# Reshaping a nanobody against a cytochrome c domain-containing protein

The target is a cytochrome c domain-containing protein from Zetaproteobacteria: MKKMMQLGLVISTVLMGATVTYANDAAEGIDAAKLFKKKCAMCHAIDKNKTGPAVKGMNSDSEALRSAITNGQNRMPKFGEKFSAEEIDALVLYIQAQK

The starting nanobody, numbered sequentially: QVQLVESGGGPVEAGGSLRLSCAASGRTSSIYAMAWFRQAPGKEREFLSVLLWSAGATSIADSVKGRFTMSRDPAKITVYLQMNGLKPEDTAVYYCAASTSRGKNFFSFSDDDYDWGQGTQVTVSS

A model of the two together, with the target as the first chain:
């Protein structure tokens, strides 16, 4: 009895033109790019100054970034009570990745 | 100390896929971030990906973005590197690393606060 020819294309994740996230649960973690777009991009662009400095021009030190996000700085409001520590760390990683 | 064991490397044809695993043991409760690096012969170690353990947030190097993704299994304290569309230039030893501190920059795993796996060879033939 030989049934090894069961060729299923294992789920074509593109069948309906949907943006595909494989079953690796990419939604499990904090999406810092989305968080940045929603909460930070009003004042910060990646490569040019706006109300706030360009992301590429920021201090990339983790502790400096955490402090600025947590406590606020100049015209930047504090986010320590609005974001979890995990969200702040995810934003720090995102900022460092843009350099 | 955190002990790291990589697996899943091996030969693969160009265009193929591999999934690397890195299982952590030892003082795993102190893990802050895990990362993948690679080193091709005669080249410096290259950063590929980092995952913040509690946040689940990841970053992928531009050179492999769209082809490589990093994920984790928290129950097994294991991270994965899914590698698609492999090319001969991806041939390298792939290393897993763990950070037990928040560090000054998440993209550097070079000081004494970090633990390294032994590496797993990936060889992509044309």
């Amino acid at each position: 009895m030989k049934k090894m020819m069961q060729l299923g294309l294992v789920i074509s994740t593109v069948l309906m033109g949907a943006t595909v996230t494989y079953a690796n649960d990419a939604a499990e973690g904090i999406d810092a790019a989305k968080l940045f777009k929603k909460k930070c991009a009003m004042c910060h662009a990646i490569d040019k100054n706006k109300t706030g400095p360009a992301v590429k021009g920021m201090n990339s030190d983790s502790e400096a970034l955490r402090s600025a996000i947590t406590n606020g700085q100049n015209r930047m409001p504090k986010f320590g009570e609005k974001f979890s520590a995990e969200e702040i760390d995810a934003l720090v990683l995102y900022i460092q990745a843009q350099k | 100390q955190v002990q790291l064991v990589e697996s899943g490397g091996g030969p693969v044809e160009a265009g193929g896929s591999l999934r690397l695993s890195c299982a952590a043991s030892g003082r795993t409760s102190s893990i802050y971030a895990m990362a993948w690096f690679r080193q091709a012969p005669g080249k410096e170690r290259e950063f590929l990906s980092v995952l913040l353990w509690s946040a689940g947030a990841t970053s992928i190097a531009d050179s492999v973005k769209g082809r490589f993704t990093m994920s984790r299994d928290p129950a097994k304290i294991t991270v994965y590197l899914q590698m698609n569309g492999l090319k001969p230039e991806d041939t390298a030893v792939y290393y897993c690393a763990a950070s037990t501190s928040r560090g000054k920059n998440f993209f550097s795993f070079s000081d004494d606060d970090y633990d390294w796996g032994q590496g797993t060879q990936v060889t992509v033939s044309s």

Every structure and binding outcome here is predicted, not measured.

## CDR3 and CDR2 at the target's helices

In the binder's CDR3, F107 rests against target L93, Q96 and A97, while F106 grazes the first two. Is F106N with F107Y favourable for binding?

Result: No, it is predicted to be strongly unfavourable, and the starting design remains the parent sequence. No reliable complex emerges. Added polarity probably suits the surface around L93 poorly, though either mutation could be responsible.

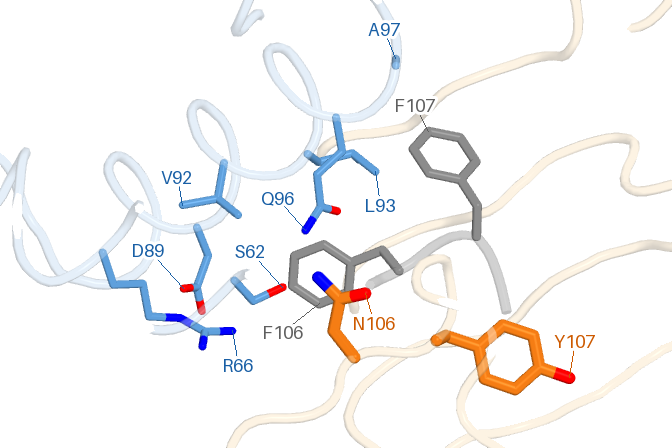
F106N and F107Y on the earlier pose near target L93, Q96 and A97, with old side chains gray, new ones orange and target residues blue. In every panel, a dashed line is a polar contact in that particular model; some don't hold up in repeat predictions, and the text doesn't count them.

Binder S54 lightly brushes target E86, as binder G103 does target S62. How do S54R and G103R affect the bound state?

Result: The modelled bound state is stabilised, and both mutations enter the parent sequence. R54 forms a salt bridge with E86, and R103 lies against target E63. Positive charge plausibly suits these acidic neighbours, but neither arginine is tested alone.

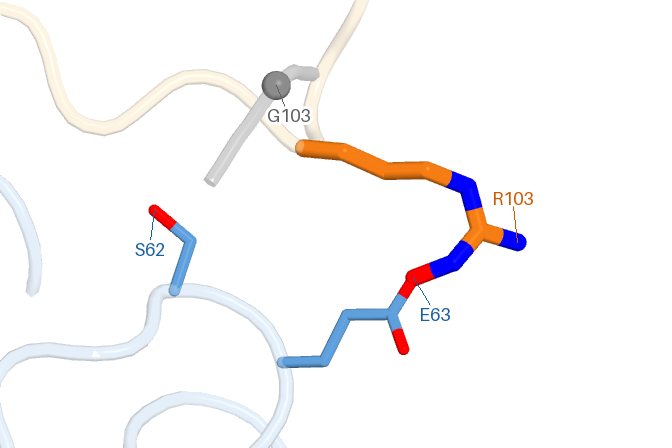
G103R beside target S62 and E63.

Binder A55 contacts target E86 and shares a backbone hydrogen bond with I30. Binder N105 hydrogen-bonds to target S60 and leans on Q96. How do A55W and N105T alter the interaction?

Result: The predicted interaction is greatly diminished, with no dependable pose. Tryptophan may crowd the close backbone approach, while the shorter threonine may miss asparagine's partners.

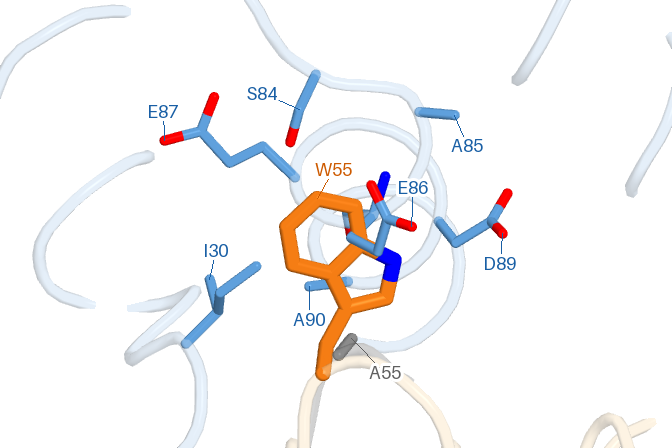
A55W on the earlier pose, near target I30 and E86.

## Around target L93

Binder L52, in CDR2, sits against target D89 and L93. Is its isomer, introduced by L52I, favourable?

Result: No, predicted binding is weaker. I52 keeps L93 but loses D89. Binder F106 gains contacts with target L93 and Q96, while binder N105 loses its bond to the target's S60 backbone. Branching nearer the backbone seems to fit this site less well.

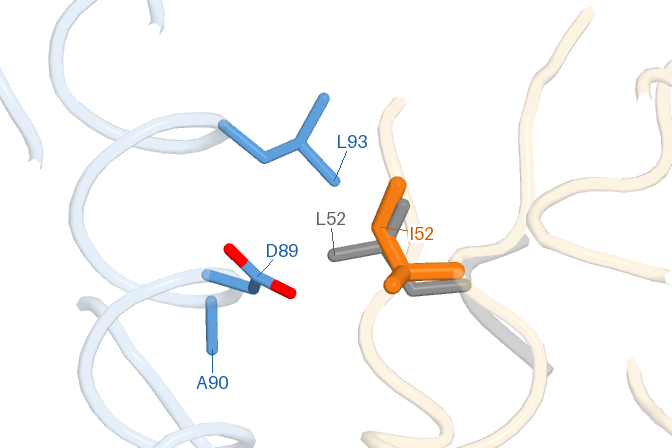
L52I beside target D89, A90 and L93.

Binder F107 covers target L93, Q96 and A97. What does F107R do to the bound state?

Result: The computed bound state is destabilised. Arginine reaches the same residues, but contacts lapse elsewhere, including binder Y32 with target D89 and binder R103 with target E63. A flexible, charged chain is probably a poorer cover for this largely nonpolar patch.

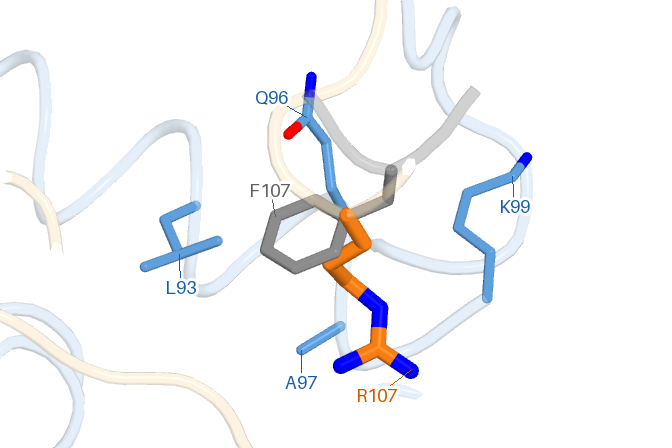
F107R against target L93, Q96 and A97.

## Along CDR3

Binder F106 only skims target L93 and Q96, and binder S110 and D113 have no lasting target contact. How do F106P, S110T and D113Y alter the interaction?

Result: The predicted interaction is enhanced, and all three join the parent sequence. P106 grazes target S62, L93 and Q96, while T110 and Y113 remain unengaged. The contacts do not explain the gain. Proline might steady the loop, but its contribution is not isolated.

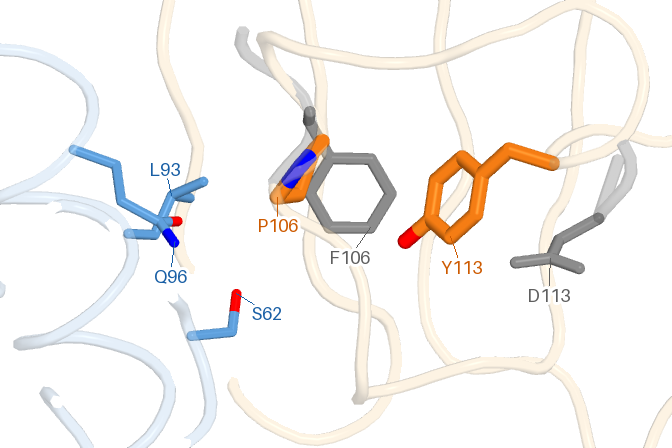
F106P and D113Y, with target S62, L93 and Q96.

Binder R103 now brushes target S62 and E63, P106 makes its glancing contacts, and F107 still covers the target's L93 patch. Are R103Y, P106F and F107L favourable together?

Result: No, this candidate is predicted to bind less well. The pose shifts, with Y103 meeting target E63 and F106 meeting S60 and Q96, but L107 finds no steady partner. Losing that ring may matter, although the other mutations could also account for the decline.

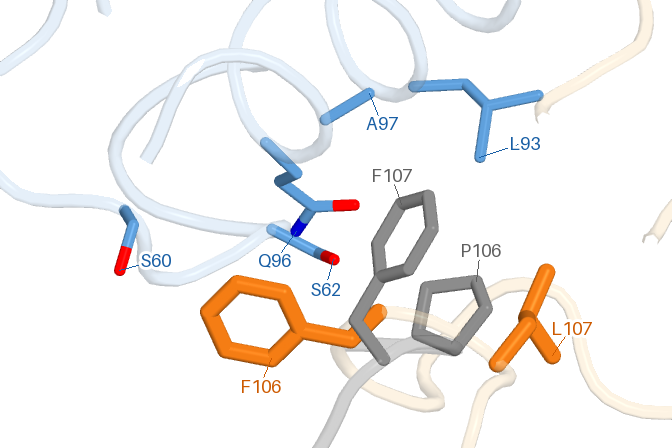
P106F and F107L near target S60, L93 and Q96.

P106F with F107G effectively moves the binder's ring back one position, from its seat on target L93, Q96 and A97 to a site with only faint contacts. How does the bound state respond?

Result: The modelled bound state is greatly destabilised. In a shifted pose, F106 meets target S62, D89, V92 and L93, but G107 holds nothing steadily and binder V50 loses L93. A ring at 106 apparently cannot replace one at 107.

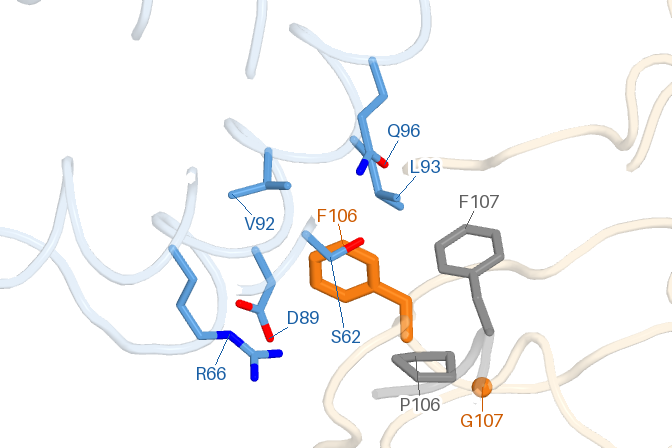
P106F and F107G near target D89, V92 and L93, with the old binder laid onto the new pose.

## The CDR1 and CDR2 face

Binder Y32 rests on target D89, binder V50 contacts target L93, and binder R54 currently just reaches target E86. How do Y32L, V50L and R54K alter the interaction?

Result: The predicted interaction is sharply diminished, and no trustworthy pose remains. Charge is preserved, so altered shape or lost hydrogen-bonding groups are likelier causes, but no single mutation can be blamed.

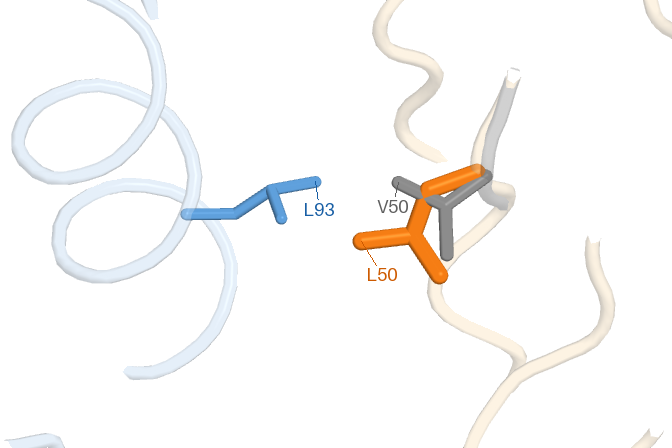
V50L on the earlier pose, beside target L93.

Binder V50 and A57 contact target L93 and A90 respectively, while binder G56 grazes target G29 and I30. Is enlarging all three, with V50L, G56L and A57L, favourable?

Result: No, the prediction is unfavourable. L56 engages target G29, I30 and D31, and L57 reaches target Y94, but L50 scarcely meets L93. The pose shifts, and binder A55 loses its backbone bond to I30 as R54 and L56 form their own. The bulk seems to displace the existing fit.

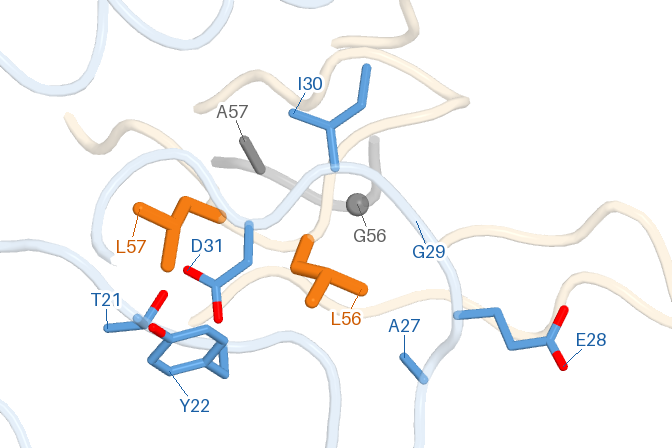
G56L and A57L near target G29, I30 and D31, with the old binder laid onto the new pose.

Binder A57 sits on target A90, and its neighbour T58 only skims target L93. What is the impact of A57M and T58M on the bound state?

Result: The computed bound state is destabilised. M57 touches target A32, A90, L93 and Y94, while M58 stays peripheral. The pose shifts, however, and binder N105 loses target S60 and Q96. Extra contact in CDR2 may come at CDR3's expense.

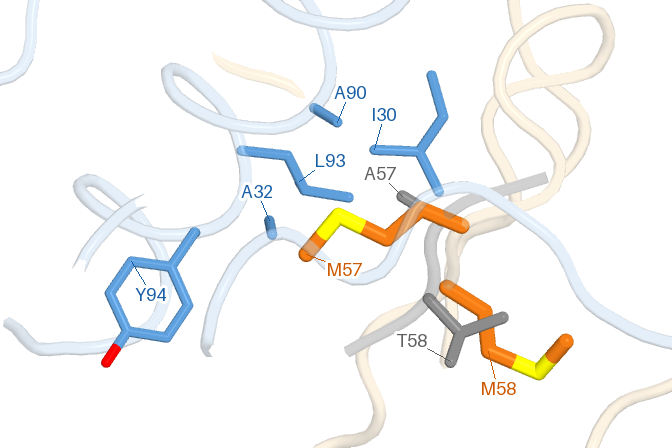
A57M and T58M near target A32, A90, L93 and Y94.

## CDR3 near target S60, and CDR2 near A90

Binder R103 lightly touches target S62 and E63, and binder P106 grazes target S62, L93 and Q96. How do R103Y and P106F alter the interaction when F107 is retained?

Result: The predicted interaction is diminished. Y103 makes only faint contacts, F106 settles against Q96, and the pose shifts, separating binder N105 from target S60 and Q96. This suggests that the arginine, the proline or both help to position the loop.

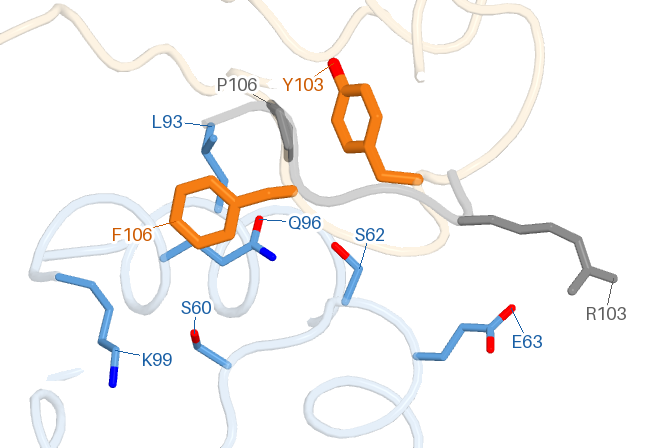
R103Y and P106F near target S60, E63 and Q96.

Binder A57 contacts target A90, while binder N105 bonds to the target's S60 backbone and rests on Q96. Is A57I with N105T favourable?

Result: No, it is predicted to be strongly unfavourable, and the binder adopts a different pose. I57 meets target A90, L93 and Y94, but T105 merely brushes target R66. Both bulk at 57 and threonine at 105 appear in earlier losing candidates, so either may contribute.

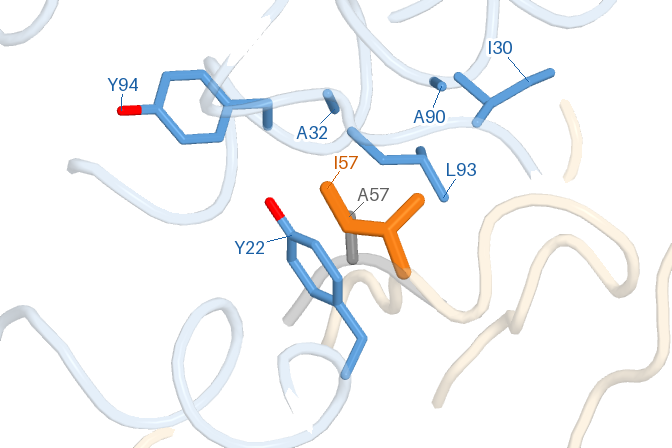
A57I beside target A90, L93 and Y94.

Binder L52 spans target D89 and L93. What does L52N, similar in size but polar, do to the bound state?

Result: The modelled bound state is greatly destabilised, leaving no credible pose. An amide probably pays to shed water beside L93 and gains little in return. Taken with L52I, this suggests that both leucine's shape and its nonpolar character matter.

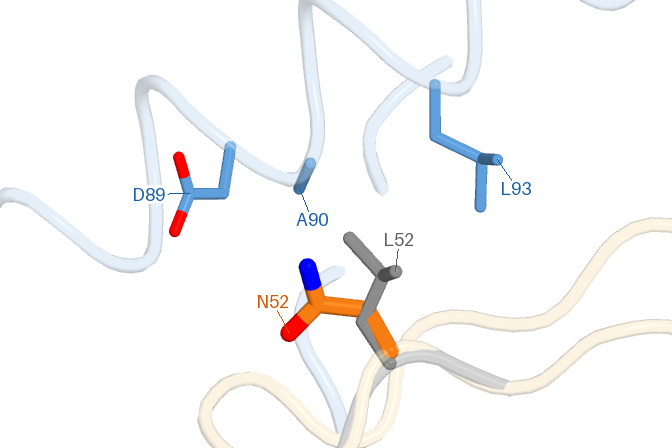
L52N on the earlier pose, near target D89, A90 and L93.

## The margins of the interface

Binder D112, in CDR3, has no persistent target contact. How does D112S alter the interaction?

Result: The predicted interaction is enhanced, and D112S joins the parent sequence. S112 also lacks a steady partner, and binder N105 loses its bond to the target's S60 backbone, so contacts do not explain the gain. Removing negative charge might ease the approach to an acidic surface.

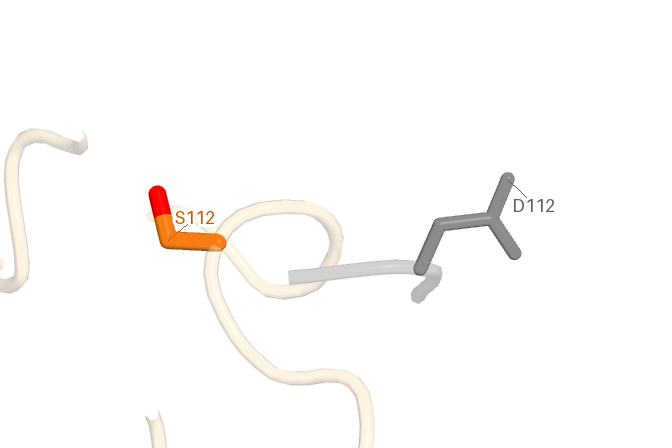
D112S, with the old binder laid onto the new pose and no target residue close enough to draw.

Binder T58 makes only glancing contact with target L93. Is T58V, which exchanges a hydroxyl for a methyl, favourable?

Result: It is predicted to be about neutral, and the parent sequence keeps T58. Valine grazes L93 just as lightly, probably too lightly for the change in polarity to matter.

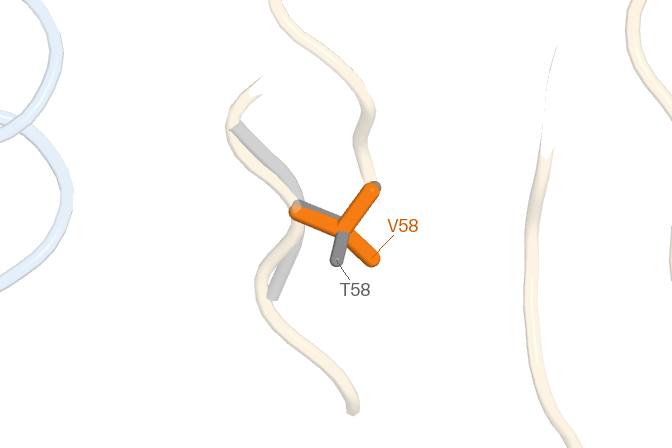
T58V, with no target residue close enough to draw.

## The whole interface

The best design carries S54R, G103R, F106P, S110T, D112S and D113Y, has a confidently modelled interface, and is predicted to bind far better than the start: QVQLVESGGGPVEAGGSLRLSCAASGRTSSIYAMAWFRQAPGKEREFLSVLLWRAGATSIADSVKGRFTMSRDPAKITVYLQMNGLKPEDTAVYYCAASTSRRKNPFSFTDSYYDWGQGTQVTVSS

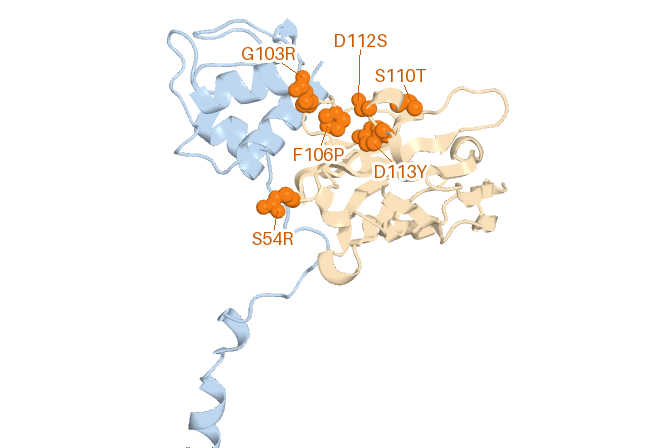
The final complex, with the target pale blue, the binder pale orange and side chains that differ from the start as orange spheres.

What, then, does this target want? The predictions favour nonpolar cover around target L93, supplied by binder V50, L52 and F107, with S59 alongside. Single mutations make the clearest case for leucine at 52 and phenylalanine at 107.

Around that centre, they favour arginines facing acidic residues: binder R54, R102 and R103 meet target E86, D89 and E63 respectively. Binder Y32 also rests on D89, N105 rests on target Q96, and the backbones of binder A55 and K104 bond to target I30 and S62. A less acidic CDR3 with proline at 106 fares well, although only D112S shows its benefit alone.

The predictions disfavour a polar residue at binder position 52, replacing F107, and the combinations that enlarge binder positions 55 to 57 or introduce N105T. Added contacts are no guarantee: every candidate that gains them while shifting the pose is predicted to bind less well.